# A minibinder against plant 4-coumarate–CoA ligase

A leucine in a surface loop, flanked by a second leucine and an aspartate, marked the site that this 92-residue minibinder addressed on 4-coumarate–CoA ligase from flowering plants (Mesangiospermae). The target sequence may represent a single domain of the enzyme. All structures and binding effects described here were computed, and none was measured.

Target sequence: MGQTKFLHASCMVQVPPAELEHLLQTHPNIIEAAVVPYPNEEAGQVPVAFVVRLLDSTVSESQLMEFVAQQVAPYKRIHHVLFVNSIQKNAAGKILRKDLVRLATLKINSKL

Starting binder sequence: GPGPPSEDEAAYEARRRRILRYFRKMYRLYDKIVRVVRRNGRLSRRDFRRFERELRDIVREFDRRVPDAPEIYRIKFEASARAVERLIAENQ

Predicted complex (target, then binder):
């Protein structure tokens, strides 16, 4: 009888990386995306995206962040976009998220 | 939810992985051409013919192996192929 309220609570609790990845992949200039959690002093963790761009695309980090921000709740917003030539996966096709977190740490910190 | 993917979802992801393989081939070709142009200033007639053949082969294989590619990926793949074609033409 009252299962609707339970579904609403479930939707508010979690944002799986796949939701943001799928959204990014609808962008005409994005081929592939992987989203990982990244440490943040205020929020604990924030989403960071690795993106393979369409060849010759000049789409920027800020344009992609705004594209996502217009379509998701504020806590789902992506804090960084890192452009890569490919996204590493294991033999089963699963994204190697721990390796991407390490790569994000290196790339973001090297810009400080 | 973390339930197992449906048969349709698994088929979609398998097709997407095949599509992405052809994008990677196209990007490798683009990078190869850029490196040759940077080293030599332009493409020799031999390199021009070789790279045109490589481009045609990638496009032919994509059409043959992924004839059911979703429209958004076909549009993106065609744009990538045009980018490679332009790079070759501009540097002969």
């Amino acid at each position: 009888m009252g299962q609707t309220k339970f579904l609403h609570a479930s939707c508010m609790v979690q944002v799986p990386p796949a939701e943001l990845e799928h959204l990014l992949q609808t962008h005409p200039n994005i081929i592939e995306a992987a989203v990982v959690p990244y440490p943040n002093e205020e929020a604990g963790q924030v989403p960071v995206a690795f993106v393979v761009r369409l060849l010759d695309s000049t789409v920027s980090e800020s344009q992609l962040m705004e594209f996502v921000a217009q379509q998701v709740a504020p806590y789902k917003r992506i804090h960084h976009v890192l452009f890569v030539n490919s996204i590493q996966k294991n033999a089963a096709g699963k994204i190697l998220r721990k390796d991407l977190v390490r790569l994000a740490t290196l790339k973001i910190n090297s810009k400080l | 939810g973390p339930g197992p993917p449906s048969e349709d979802e698994a088929a979609y992801e398998a097709r997407r992985r095949r599509i992405l393989r052809y994008f990677r081939k196209m990007y490798r070709l683009y990078d190869k051409i850029v490196r040759v142009v940077r080293r030599n200033g332009r493409l020799s007639r031999r390199d021009f013919r070789r790279f045109e053949r490589e481009l045609r082969d990638i496009v032919r294989e994509f059409d043959r192996r992924v004839p059911d590619a979703p429209e958004i990926y076909r549009i993106k793949f065609e744009a990538s192929a045009r980018a490679v074609e332009r790079l070759i033409a501009e540097n002969q």

The binder met the target with helices 1 and 3. On helix 1, R16 hydrogen-bonded to target Q25, while L20 and F23 lay against target E32 and I31, respectively. Binder Y27 and Y30 reached the target stretch from V52 to D56, which included the central leucine, L55. On helix 3, I72 and K76 engaged the region around target Q25 to I31, and A79, S80, A83 and R86 ran along the L54–D56 loop.

Each step mutated the working design, the best obtained up to that point, and was compared with it.

## Step 1: S80N

As a result of S80N, predicted affinity increased. Binder S80, on helix 3, had only rested against target L55. The asparagine contacted both L54 and L55 and hydrogen-bonded to the L55 backbone, suggesting that its amide had the reach to secure the loop. Elsewhere, binder Y27 traded its L54 contact and L55 backbone bond for contact with target N85, and binder Y30 lost its hydrogen bond to target D56. S80N entered the working design.

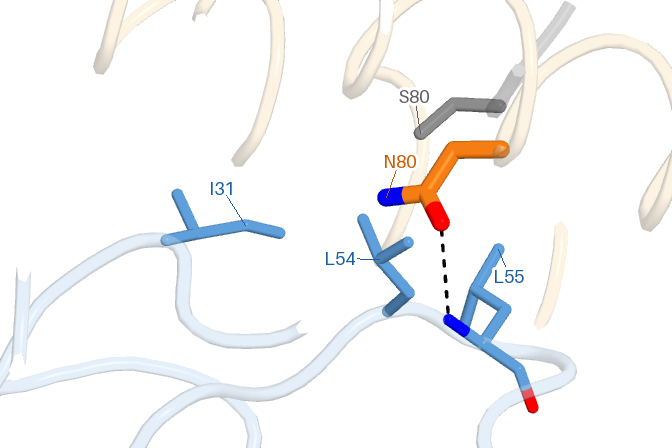
S80N beside target I31, L54 and L55, with the old side chain in gray, the new one in orange and target residues in blue. These views use one predicted model apiece and draw its polar contacts as dashes; the text follows the consensus of the predictions, so the two can differ.

## Step 2: Y27L+N80S

After Y27L+N80S, the binder showed a large loss in predicted affinity. Y27, on helix 1, had packed against target V52, L55 and N85 and bonded to the R53 backbone, whereas leucine kept only the N85 contact. The restored serine merely grazed target L54 and L55. Both helices thus loosened their hold on the same loop, which probably explained the loss. The pair was discarded.

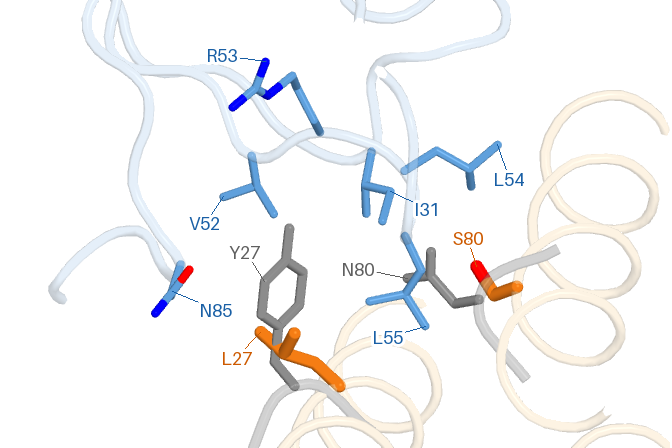
Y27L+N80S with target I31, V52, R53, L54, L55 and N85.

## Step 3: R86Y

Variant R86Y had lower predicted affinity than the working design. R86, on helix 3, had formed a salt bridge with target D56, but the neutral tyrosine found no stable partner. The aspartate appeared to favor a positive charge opposite it, and arginine was retained.

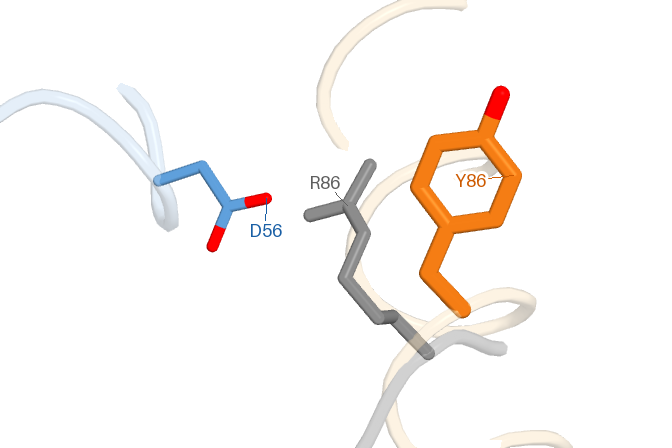
R86Y near target D56.

## Step 4: R16K+L20F

Upon R16K+L20F, the complex was predicted to form about as readily as before. R16 had hydrogen-bonded to target Q25 while lying near the like charge of target K89; the shorter lysine only brushed Q25. Further along helix 1, phenylalanine kept the contact of L20 with target E32 and added I31. A loss and a gain may have canceled, or both may have been minor. Neither mutation was kept.

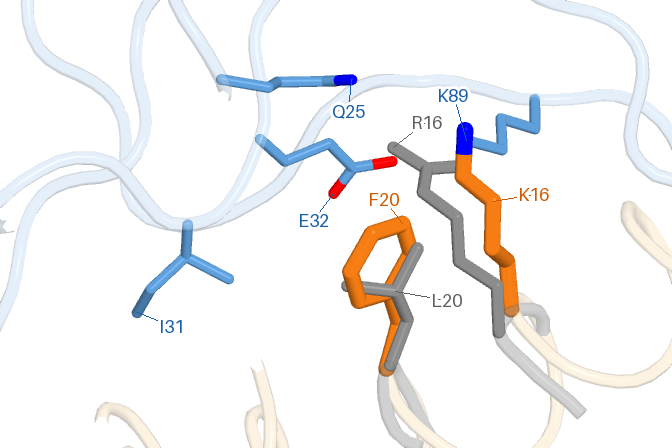
R16K+L20F with target Q25, I31, E32 and K89.

## Step 5: I72M+R86W

As a result of I72M+R86W, computed affinity decreased. I72, on helix 3, had lightly touched target Q25 and T26, and methionine kept only a faint contact with Q25. Tryptophan, like tyrosine before it, removed the salt bridge to target D56 and offered no lasting replacement. That was the likelier cause, and the working design was unchanged.

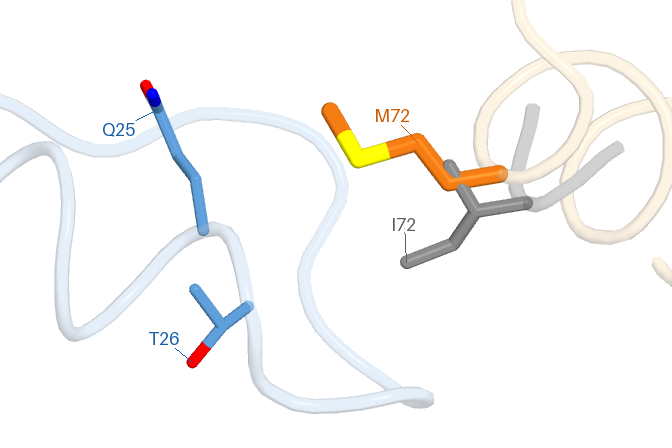
I72M beside target Q25 and T26.

## Step 6: Y27V+N80W

After Y27V+N80W, predicted affinity fell sharply, and the binder could not be placed reliably on the target. Valine lacked the length and hydroxyl with which Y27 had reached the target R53 backbone. Tryptophan put a large ring where N80 had fitted against target L54 and L55. Crowding of the loop was plausible, but the new contacts were unknown. The variant was dropped.

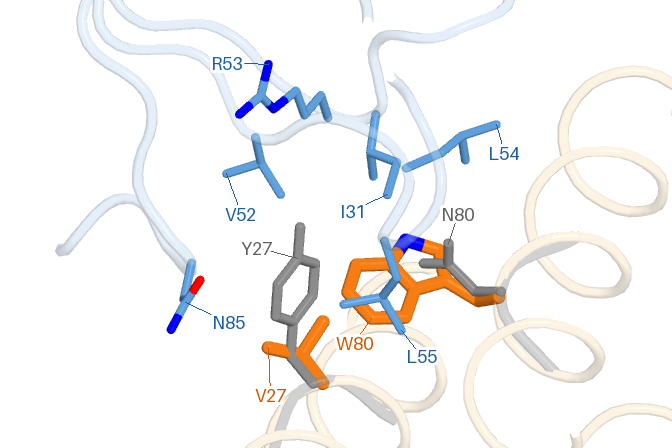
Y27V+N80W laid onto the working design's pose, with target I31, V52, R53, L54, L55 and N85.

## Step 7: L20R+N80Q

Variant L20R+N80Q had far lower predicted affinity and also lacked a dependable binding mode. L20 had packed against target E32, so an arginine there might in principle have paired with the acid. Glutamine preserved the amide of N80 but added a methylene, which may have misaligned the bond to the target L55 backbone. The two effects could not be separated, and neither mutation was retained.

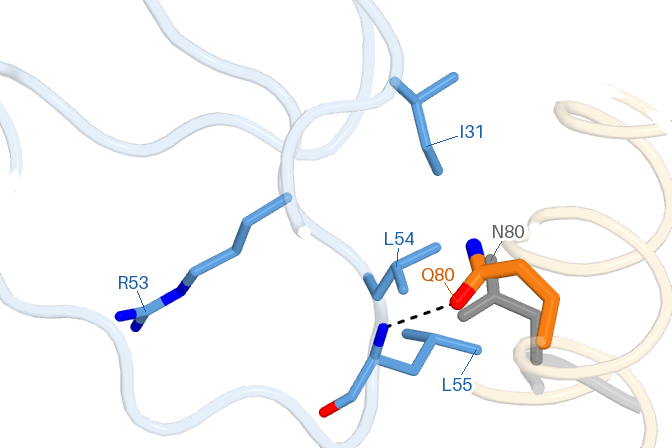
N80Q with target I31, R53, L54 and L55.

## Step 8: F23I+Y30F

Upon F23I+Y30F, the modelled complex formed much less readily. Both helix 1 positions kept their partners, with residue 23 against target I31 and residue 30 against target L55, so the contacts did not explain the decline. The loss of an aromatic ring at one position or of a hydroxyl at the other may have altered the fit. The pair was set aside.

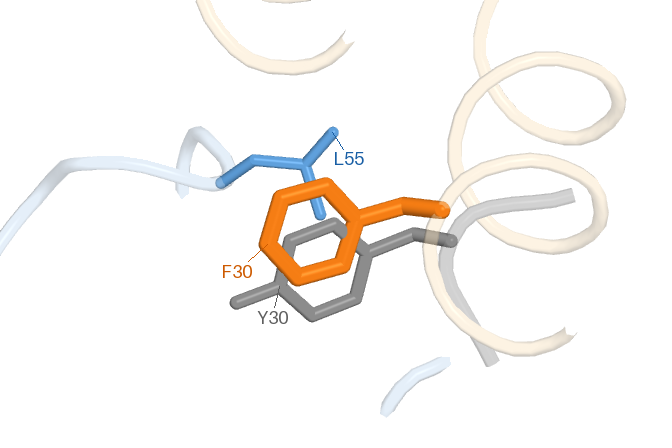
Y30F beside target L55.

## Step 9: Y30F+A83K

As a result of Y30F+A83K, predicted affinity decreased steeply. F30 again preserved the contact with target L55. A83, on helix 3, had sat against target L55 and D56; lysine kept L55 and bonded to its backbone but gave up D56. The salt bridge from binder R86 to target D56 also disappeared, perhaps displaced by the long, like-charged newcomer. Y30F remained a suspect too, having appeared in two large losses. Both were discarded.

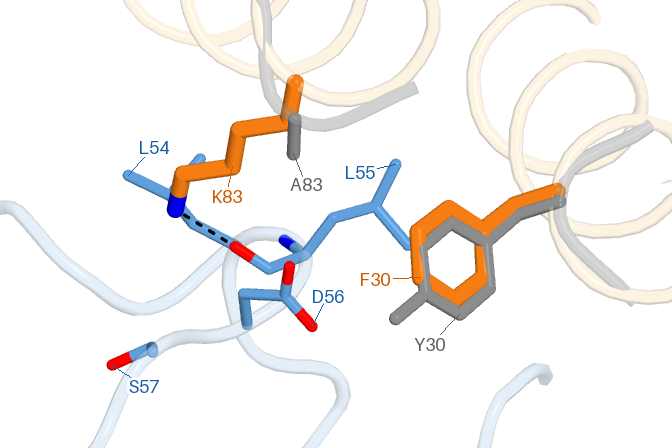
Y30F+A83K with target L54, L55, D56 and S57.

## Step 10: R16I+F23L

After R16I+F23L, the binder showed a loss in computed affinity. Isoleucine could not reproduce the hydrogen bond from R16 to target Q25 and made no persistent contact, while leucine still met target I31. Escaping the nearby charge of target K89 was apparently insufficient to offset the missing bond, the missing ring or both. R16 and F23 stayed.

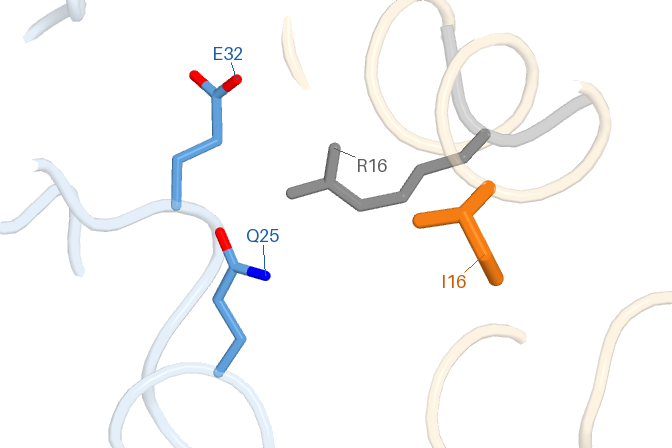
R16I near target Q25 and E32.

## Step 11: Y27L+A79M

Variant Y27L+A79M roughly matched the working design in predicted affinity. L27 again contacted only target N85. On helix 3, methionine turned the marginal contact of A79 with target L54 into firm packing, and binder I72 settled against target T26. These gains may have compensated for the tyrosine, or the loss in step 2 may have owed more to N80S. The pair was not adopted.

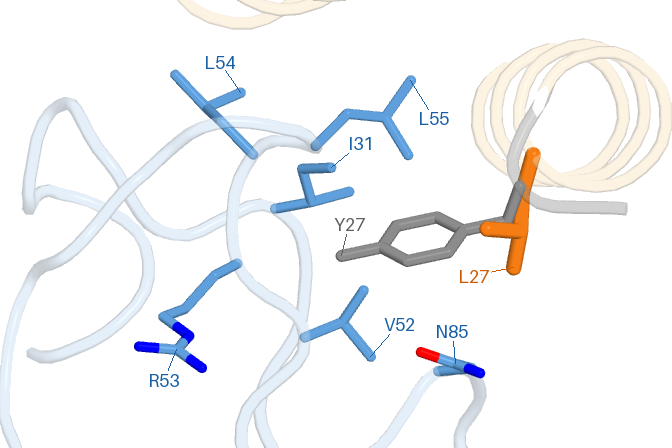
Y27L with target I31, V52, R53, L54, L55 and N85.

## Step 12: Y27V+K76I

Upon Y27V+K76I, the complex was predicted to form far less readily, and no trustworthy pose emerged. K76, on helix 3, had hydrogen-bonded to the backbone of target Q25, H27 and I30 while packing against P28, I30 and L54. A lysine ammonium suits a cluster of backbone carbonyls, which isoleucine cannot satisfy. This was a likely cause, although Y27V, which gave up the tyrosine's contacts, had also been present in step 6. Neither was kept.

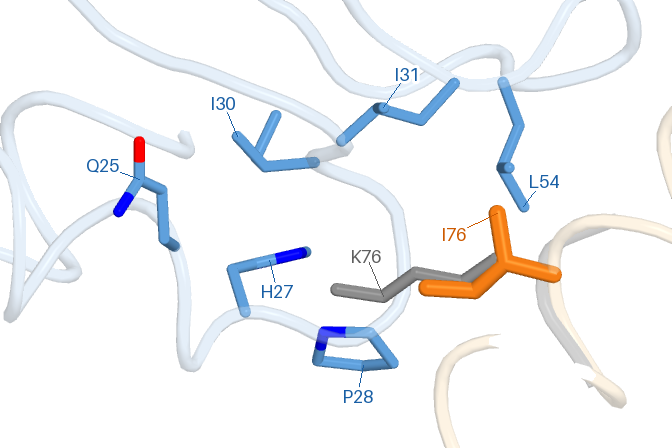
K76I laid onto the working design's pose, with target Q25, H27, P28, I30, I31 and L54.

## Step 13: V84A

As a result of V84A, predicted affinity held about level. V84, on helix 3, had only skimmed target L55, and alanine made no regular contact. The position seemed peripheral to the interface, and valine remained.

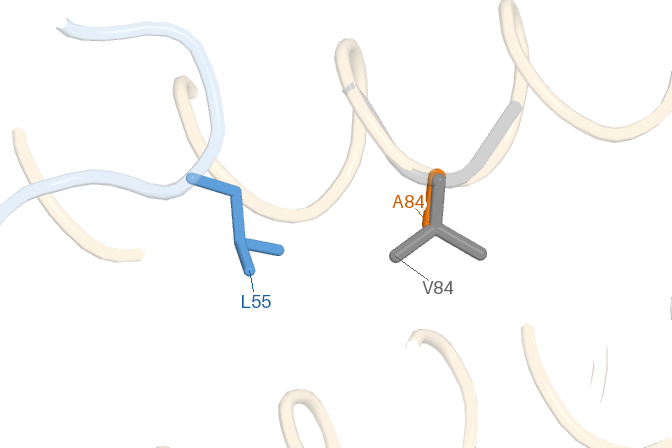
V84A near target L55.

## Step 14: Y27I+D31E

After Y27I+D31E, the binder showed a gain in predicted affinity. Isoleucine lost the tyrosine's bond to the target R53 backbone and lay only lightly against I31, V52, L55 and N85. One turn along helix 1, D31 had lacked a stable partner, but the longer glutamate hydrogen-bonded to target N85. That bond may have driven the gain, although neither mutation was tested alone. Both joined the working design.

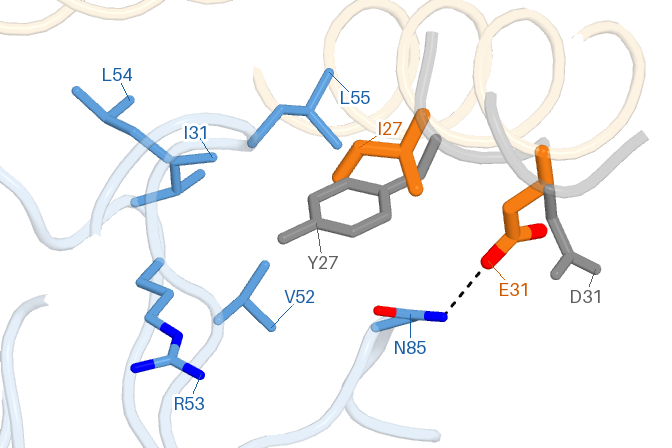
Y27I+D31E with target I31, V52, R53, L54, L55 and N85.

## Step 15: Y73V+N80L

Variant Y73V+N80L had greatly reduced predicted affinity, and its placement on the target was uncertain. Y73, on helix 3, had made only slight contact with target I31. Leucine resembled N80 in size but could not hydrogen-bond to the target L55 backbone. This fitted the other losses involving position 80, though valine might also have disturbed the binder's own packing. The variant was discarded.

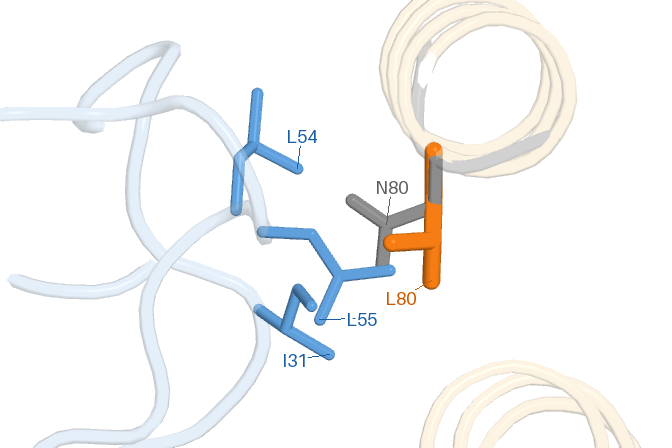
N80L laid onto the working design's pose, with target I31, L54 and L55.

## Step 16: E31Y+A83I

Upon E31Y+A83I, the modelled complex formed much less readily. Tyrosine replaced the hydrogen bond from E31 to target N85 with simple packing. Isoleucine touched target L55 and D56 as A83 had, but its branched bulk may have fitted poorly so close to the loop. Either change could have been responsible, and neither was carried forward.

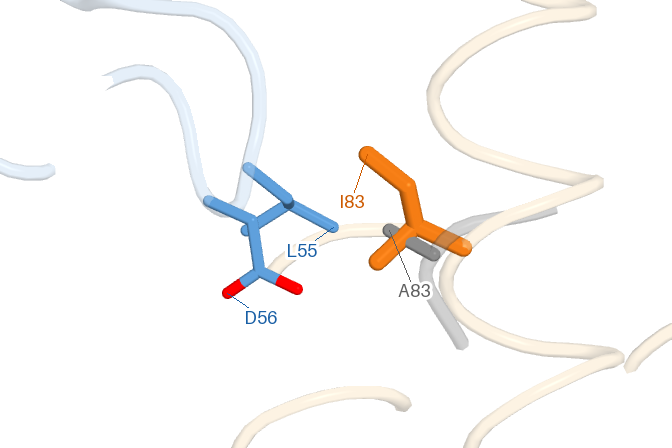
A83I beside target L55 and D56.

## Step 17: G3E+R24Y

As a result of G3E+R24Y, predicted affinity increased. Position 3, in the binder's N-terminal loop, made no sustained target contact with either residue. R24, on helix 1, had made none either, whereas tyrosine hydrogen-bonded to target E32 and packed against V52 and S86. A ring tipped with a hydroxyl appeared to suit this partly polar surface, although its contribution was not isolated. Both mutations entered the working design.

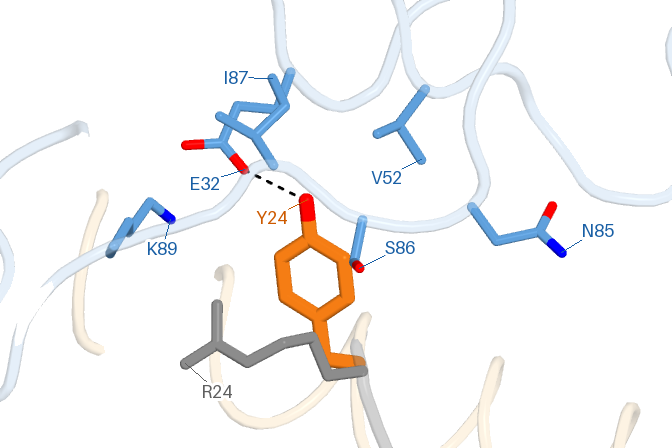
R24Y with target E32, V52, N85, S86, I87 and K89.

## Step 18: M26Q

After M26Q, the binder showed approximate parity with the working design in predicted affinity. M26, on helix 1, had no consistent target contact, and glutamine only grazed target L55, apparently too lightly to matter. Methionine was retained.

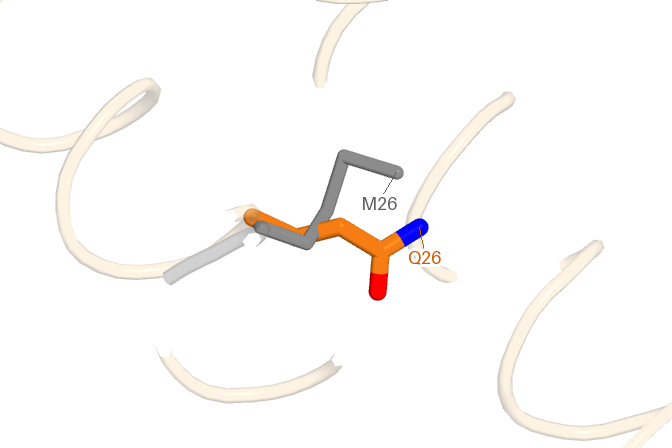
Close-up of M26Q, with no target residue near enough to be drawn.

## The final design

The best design was that of step 17, carrying G3E+R24Y+Y27I+D31E+S80N. Its interface was modelled with confidence, and its predicted affinity far exceeded that of the starting binder.

Final binder sequence: GPEPPSEDEAAYEARRRRILRYFYKMIRLYEKIVRVVRRNGRLSRRDFRRFERELRDIVREFDRRVPDAPEIYRIKFEANARAVERLIAENQ

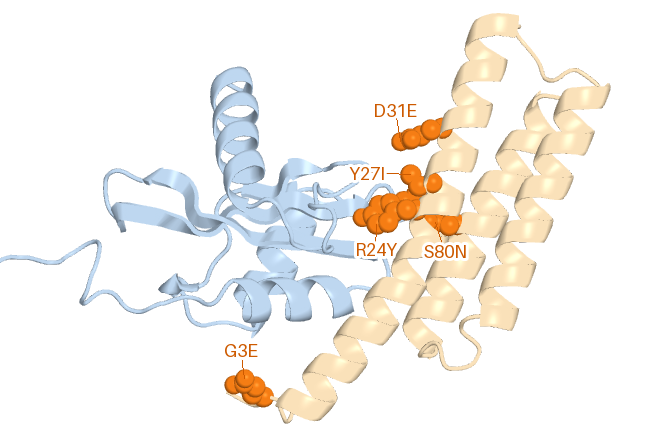
The final complex, with the target in pale blue, the binder in pale orange and side chains that differ from the start as orange spheres.

## What the predictions favored

The predictions favored hydrogen bonds to exposed target backbone, surrounded by close packing. On binder helix 3, this meant asparagine at 80 for the target L55 backbone and lysine at 76 for the backbone of Q25, H27 and I30. Arginine at 86 supplied a positive charge for target D56, and a small alanine at 83 sat against the loop.

On binder helix 1, the favored design had tyrosine at 24 to bond with target E32 and cover V52, and glutamate at 31 to reach target N85. Aromatic F23 and Y30 lay against target I31 and L55, respectively. R16 bonded to target Q25 and, in the final model, also formed a salt bridge with E32. Position 27 did not require tyrosine, and single substitutions at 26 and 84 made little difference.

The clearest change to avoid was replacing R86 with a neutral aromatic residue. Predicted losses also accompanied every replacement of N80 or F23, bulkier residues at 83, and K76I, Y27V, Y30F, E31Y and R16I. These were all tested in pairs, so their individual costs remained inferences.